Side-chain replacements in a minibinder designed against YbeY

Target, the bacterial endoribonuclease YbeY: MKIELENNSHVKCNEKGIQSVAEFALNKLGIHPDSELAIRLVTEEEISELHVKWMNLPGPTDVLSFPMDEMKPNSASNGPGIIGDIVLCPAFAEKNGKQSLEKELELLTVHGVLHLLGYDHQEILDEEIMFKLQEDFLNQWRMKV

Starting minibinder, 77 residues: MRRLRALLRALRRYVDDDFDDDFSPDFLLEIFERKIRRWVERYGDSGRAFRMRVYDRDGNRAVYVFDPDRNRLFRRR

Backbone model:
Amino acid sequence: MKIELENNSHVKCNEKGIQSVAEFALNKLGIHPDSELAIRLVTEEEISELHVKWMNLPGPTDVLSFPMDEMKPNSASNGPGIIGDIVLCPAFAEKNGKQSLEKELELLTVHGVLHLLGYDHQEILDEEIMFKLQEDFLNQWRMKV
Amino acid sequence: MRRLRALLRALRRYVDDDFDDDFSPDFLLEIFERKIRRWVERYGDSGRAFRMRVYDRDGNRAVYVFDPDRNRLFRRR
């Protein structure tokens, strides 16, 4: 995977861990290994501006996901694509999360990857599918490290 | 090329409509200009309409579609 990460959040994070868990999830989802993902770590002010502008919802959030090619799981035979952008806010994740910042960012990264591939959780059955994958990927990845 | 310019102009109109003249939203534009350029490179000749989706942590989503007849971005959801 070509995973570009830019940290403009002014919070020191395990950036290699974020890239590694994103790559793990994408590989498990059957995405072509030459596909591209962008990850941006931003301030609370920056993510709040994105949240208001593009979702018309107030306040900060810890993650926003912006799909590009609308890639689907198990699509590696279709060749590489541009998966999209994940925007993370470490400062808000630290305040809002129930675990260490490192573990929270790992969770949010997998959550964002799943959204980029068309998973959502607006319906109960869709939620069960998405959150099960999220939990399985985190457990499997953490056992390997 | 003309499709790329139309999309970029529509994006800038959408972003500029909600912001004061004294505030430059360059960060907001950077992500979406890059997305539009890459979309046009891959799908510009396909007849596919440009779509963009945004998701937050809580499962809220927004969908934007470019209308080529009006040269504007519209939020569908």

The site spans a target helix bearing Lys53 and Trp54, a strand running from Val63 to Pro67, and charged flanking residues such as Arg40, Asp62 and Asp85. The binder meets it with two helices and a small sheet. All structures and binding outcomes here come from computation, and none is an experimental measurement. Each mutant is built on and compared with the template, the best design up to that point, beginning with the starting binder.

In the F27L mutant, predicted recognition of the target is intact. Phe27, in binder helix 2, lies against target Arg40, Val42, Glu46 and Leu50, whereas leucine keeps only Val42. The ring's broader contact seems dispensable, and the template is unchanged.

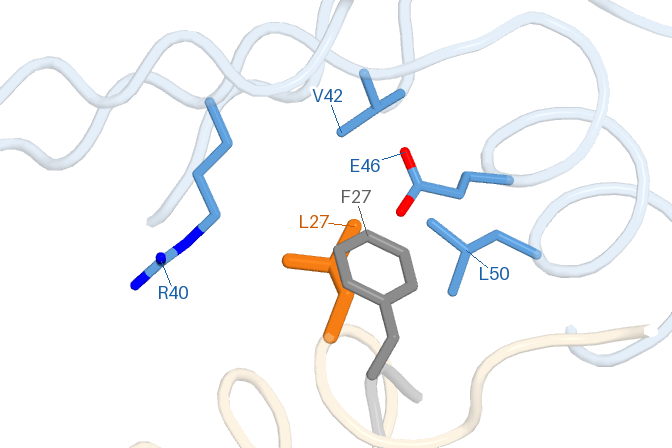
F27L with target Arg40, Val42, Glu46 and Leu50, showing the old side chain in gray, the new one in orange and target residues in blue. These views use one predicted model apiece and draw its polar contacts as dashes; the discussion ignores those that don't recur across predictions.

If the binder carries R53I, it is predicted to bind more strongly. Isoleucine in binder strand 1 still packs against target Pro67 and Glu70, giving up the arginine's salt bridge to Glu70 but also its proximity to target Lys72. Relief of that repulsion, or the preference of β-branched residues for strands, may explain the gain. This mutant becomes the template.

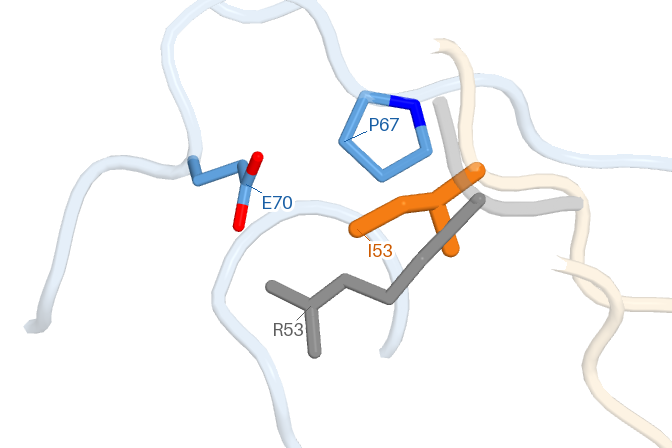
R53I with target Pro67 and Glu70.

The next mutant combines L28I, R38N, R57E and G59Y, and is a looser predicted binder than the template. Arg57, in the loop after binder strand 1, forms a salt bridge with target Asp62 and backbone hydrogen bonds with target Val63. Glutamate loses both and sets a negative charge beside Asp62, a plausible cause, although it is not tested alone. Binder Tyr59 reaches target His121 and Phe131, but the set is discarded.

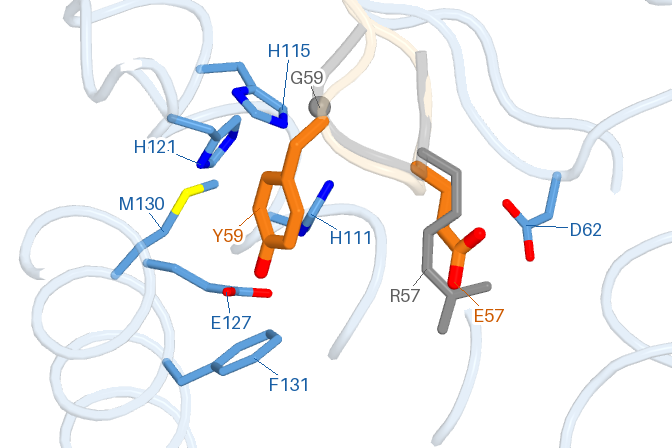
R57E and G59Y with target residues including Asp62, His111, His121 and Phe131.

With D17F and R34K, modelled recognition stays about the same. Binder position 17 makes no steady target contact as either residue. Lys34 in binder helix 2 remains near the like charge of target Arg40 and adds a salt bridge to target Glu6, without evident benefit. Neither replacement is kept.

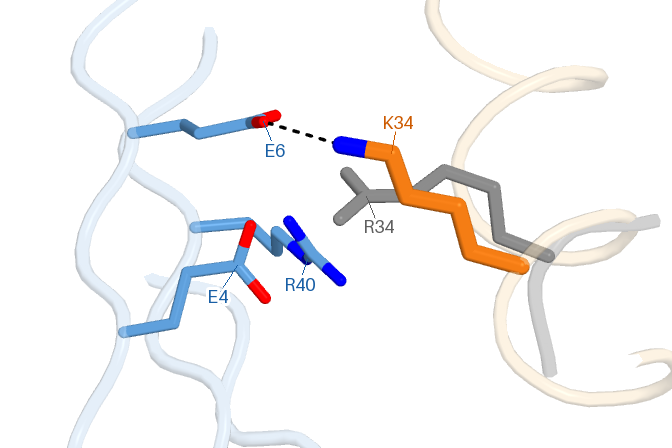
R34K with target Glu4, Glu6 and Arg40.

Given D56N, the binder is expected to bind just as strongly, so the template stands. Both aspartate and asparagine at this strand 1 position rest against target Met55, suggesting that the charge matters little.

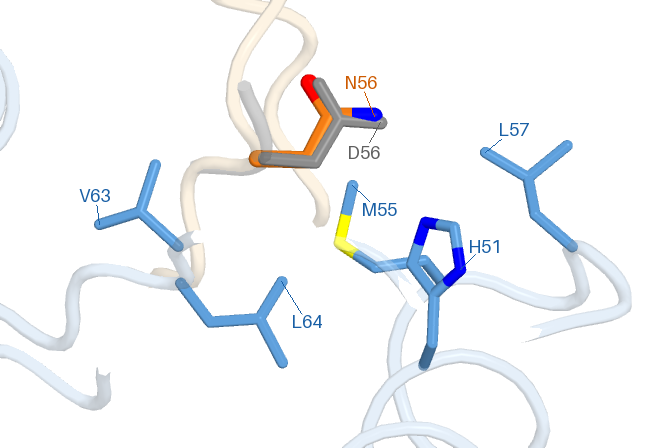
D56N with target residues including His51, Met55 and Leu57.

K35M, R42H, V54I and G59Y together give a predicted binder about as tight as the template. Met35 in binder helix 2 trades hydrogen bonds to the backbone of target Phe66 and Pro67 for packing on target Phe66 and Asp85. Binder Ile54 adds contact with target Trp54, while binder Tyr59 lies on target His115 and Asp120. Gains and losses may cancel, and the set is not adopted.

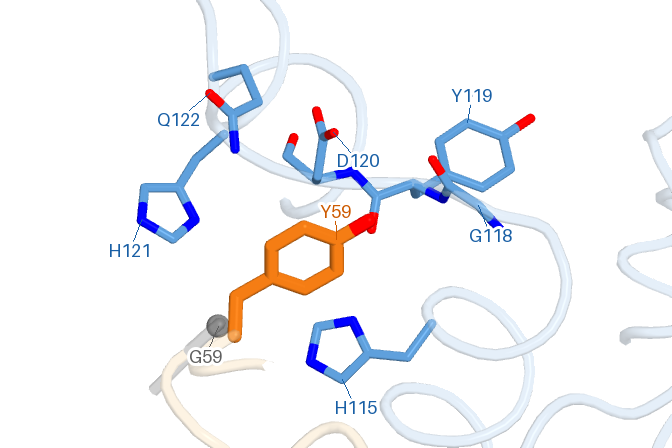
G59Y with target residues including His115, Asp120 and Gln122.

In the mutant bearing I31E, Y43H, M52L and G59H, computed recognition is poorer. Binder Glu31 forms a salt bridge with target Arg40, binder His43 hydrogen-bonds to target Asp69, and binder Leu52 reaches target Phe66. Binder His59, however, loses the glycine's backbone hydrogen bond to target Gln122. That bond also disappears in the preceding mutant, so the contacts offer no clear explanation. The template is retained.

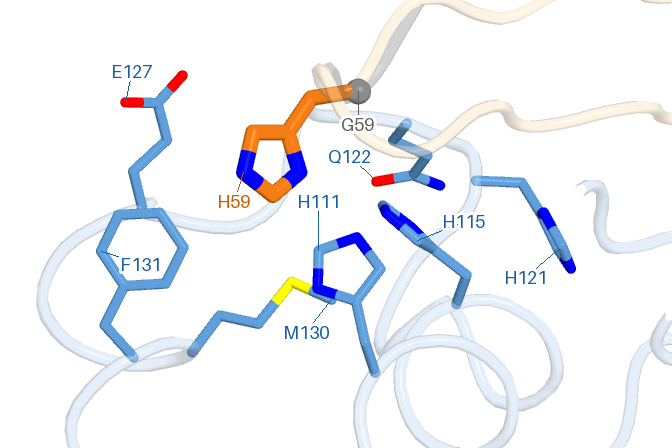
G59H with target residues including Gln122, Glu127 and Phe131.

If F19Y is introduced, the binder is predicted to bind about as strongly. Phe19, in the loop after binder helix 1, touches target Lys53, while tyrosine makes no steady contact. This interaction appears to contribute little, and phenylalanine stays.

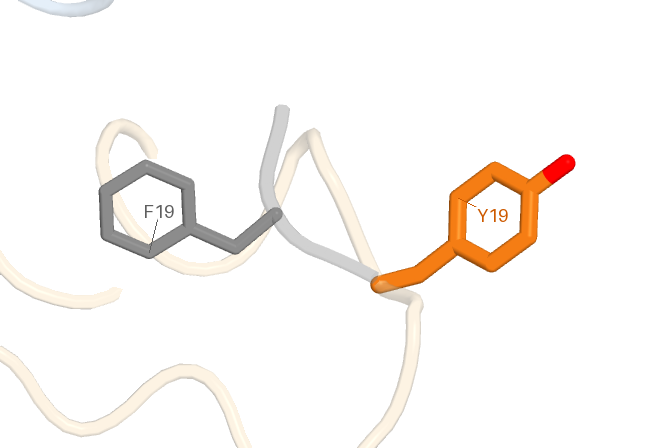
F19Y, with the old binder laid onto the new pose and no target residue close enough to draw.

The pair L28V and F50L yields a tighter predicted binder than the template. Val28 in binder helix 2 leaves target Leu50 for target Lys53 and Trp54, and makes a backbone hydrogen bond to the latter. The smaller side chain may let the helix settle against the tryptophan. Binder position 50 has no steady target contact but could act through the fold, so the credit cannot be divided. Both replacements enter the template.

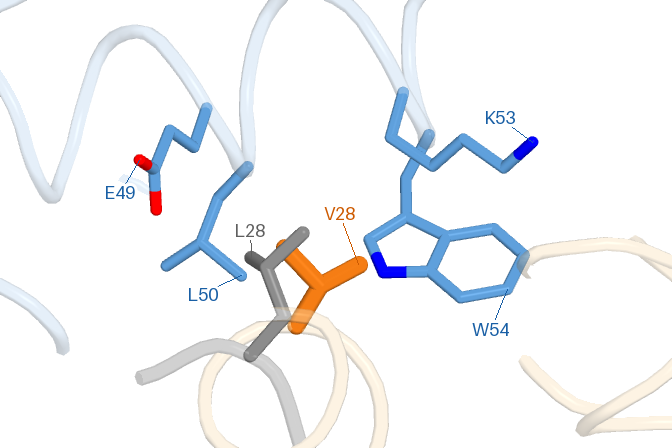
L28V with target Glu49, Leu50, Lys53 and Trp54.

In the R34M and K35M mutant, predicted recognition is far poorer. Binder Arg34 and Lys35 form salt bridges with target Asp85 and Glu70, respectively, and the lysine also hydrogen-bonds to the backbone of target Pro67 and Met68. Methionines can make none of these interactions. Since K35M was tolerated in an earlier combination, losing the charge at 34, or both charges at once, is the likelier cause. The pair is rejected.

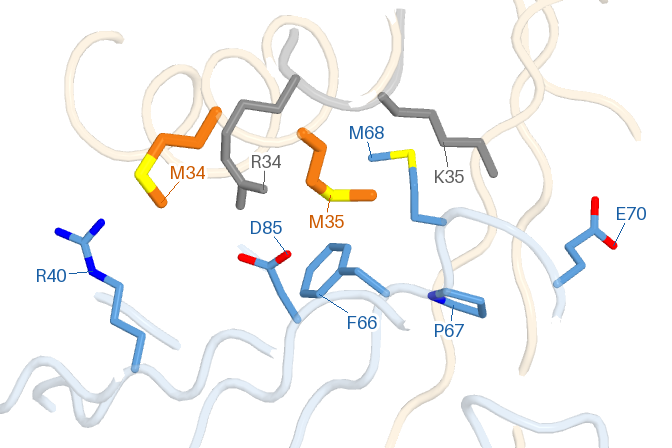
R34M and K35M with target residues including Phe66, Met68, Glu70 and Asp85.

If F27L, V54I, A62V and P68S are combined, the binder is expected to bind more strongly. Binder Leu27 now lies against target Arg40, Leu50 and Val87. In the binder's sheet, Ile54 contacts target Trp54, Met55 and Phe66, and Val62 retains the alanine's contact with target Met55. Binder Ser68 has no steady target contact. The larger sheet residues may fill this hydrophobic patch better, but F27L and V54I each appeared earlier without a gain, and no replacement can be singled out. All four pass into the template.

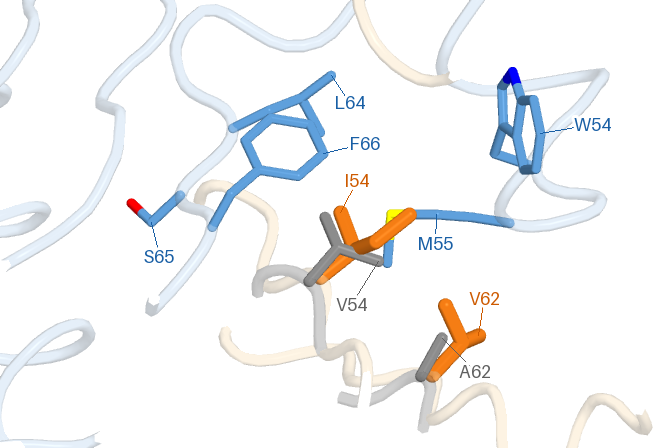
V54I and A62V with target residues including Trp54, Met55 and Phe66.

R42K gives a predicted binder as tight as the template and is not kept. Arg42 in binder helix 2 forms a salt bridge with target Asp69, which the shorter lysine only grazes. This bridge seems to add little.

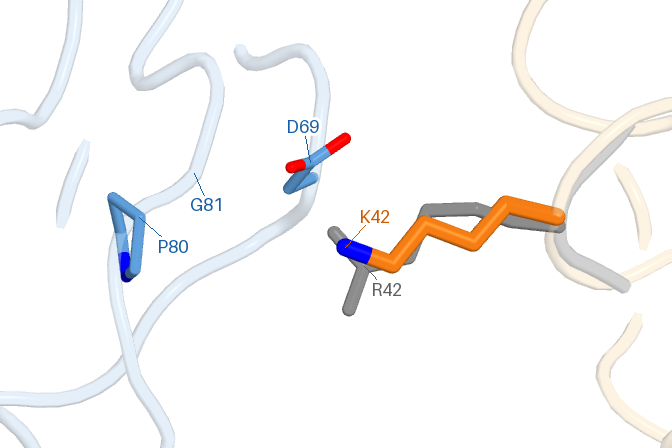
R42K with target Asp69, Pro80 and Gly81.

With R57M, D58Y, G59L and R75S, modelled recognition is far poorer. Binder Met57 keeps the backbone pairing with target Val63 but loses the salt bridges to target Asp62 and Glu104. Binder Tyr58 and Leu59 find new packing, on target Phe92 and Leu57 respectively, among other residues, while binder Ser75 loses touch with target Asn56. The pose shifts, perhaps because the bulkier, uncharged loop no longer fits its original place. The set is discarded.

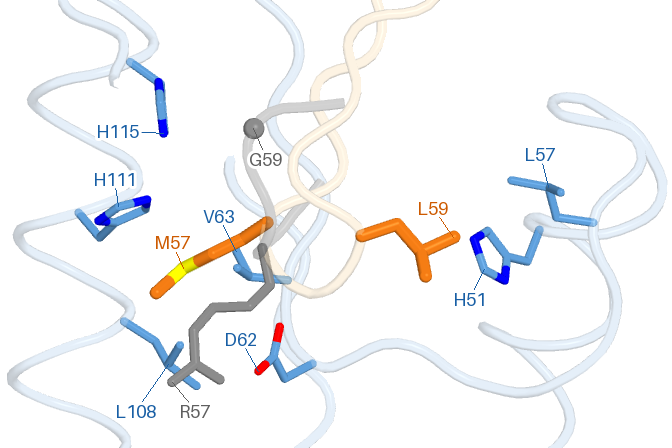
R57M and G59L with target residues including Leu57, Asp62, Val63 and Leu108.

Carrying S24K and R42K, the binder is predicted to bind just as strongly. Binder loop position 24 makes no steady target contact before or after, and binder Lys42 again gives up the bridge to target Asp69. The added charge at 24 appears neutral, and the template stands.

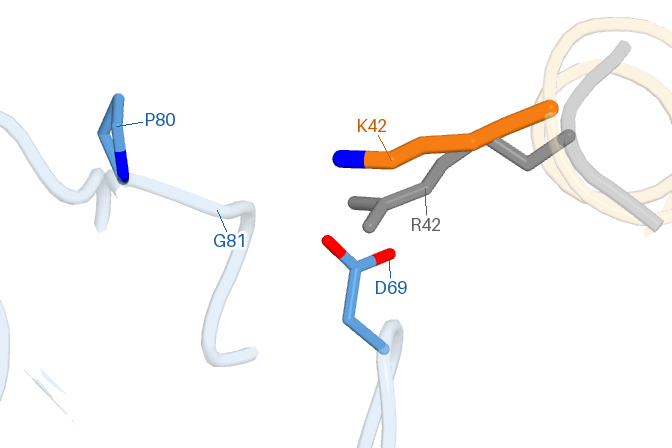
R42K with target Asp69, Pro80 and Gly81.

P25K produces a looser predicted binder than the template. Pro25, just before binder helix 2, has no steady target contact, and lysine only brushes target Trp54. Neighboring binder Asp26 loses its packing on target Leu50, so the rigid proline may help position this loop. Proline is retained.

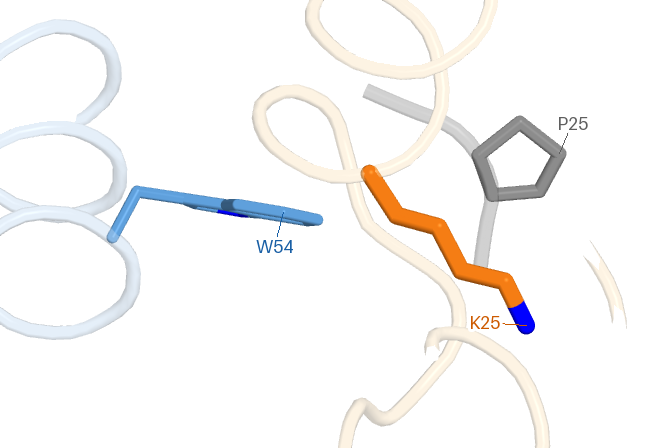
P25K with target Trp54.

In the mutant with R42K, Y55W, R57L and D58S, computed recognition is poorer. Trp55 in binder strand 1 preserves the backbone pairing with target Ser65 and adds contact with target Asp120. Binder Leu57 still packs on target Val63 and Leu108, but lacks the salt bridges to target Asp62 and Glu104 and the backbone pairing with Val63. R42K is neutral alone, making the loss of Arg57 a likely, though unisolated, cause. The set is not adopted.

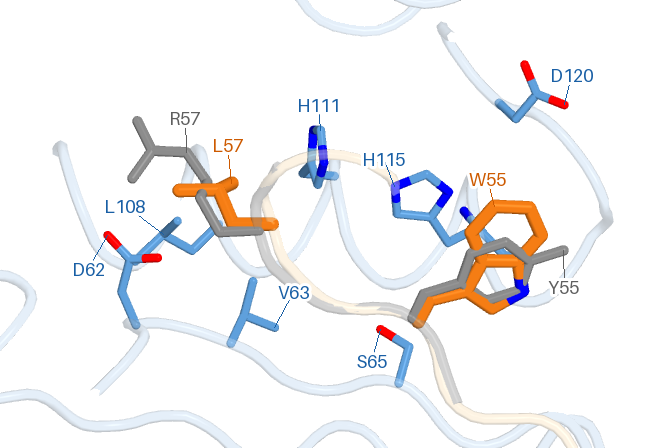
R57L and Y55W with target residues including Asp62, Val63, Ser65 and His115.

The best design overall carries F27L, L28V, F50L, R53I, V54I, A62V and P68S. It is predicted to bind far better than the starting binder, with a confidently modelled interface.

Final sequence: MRRLRALLRALRRYVDDDFDDDFSPDLVLEIFERKIRRWVERYGDSGRALRMIIYDRDGNRVVYVFDSDRNRLFRRR

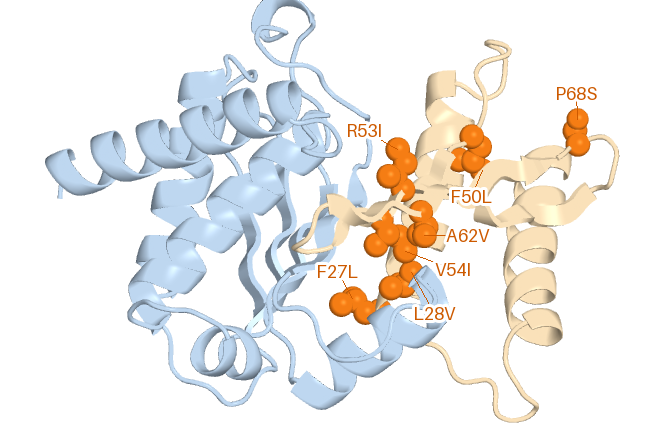
The final complex, with the target in pale blue, the binder in pale orange and side chains that differ from the start as orange spheres.

The predictions favor a hydrophobic center that covers target Leu50, Trp54, Met55 and Phe66, supplied by binder Leu27, Val28, Phe32, Ile54 and Val62. Beside it, binder Tyr55 and Arg57 pair through their backbones with target Ser65 and Val63, and isoleucine is preferred to arginine at binder position 53, against target Pro67.

Around this center, the predictions favor positive side chains facing the target's acidic residues: binder Arg57 toward Asp62 and Glu104, and binder Arg34 and Lys35 toward Asp85 and Glu70. Every mutant lacking Arg57 fares worse, although each also carries other replacements. Binder positions 19, 24, 42 and 56 tolerate the changes tried, whereas bulk at binder Gly59 brings no apparent benefit. The changes to avoid are an acidic or neutral residue at binder position 57, removal of both charges at 34 and 35, and replacement of binder Pro25 with lysine.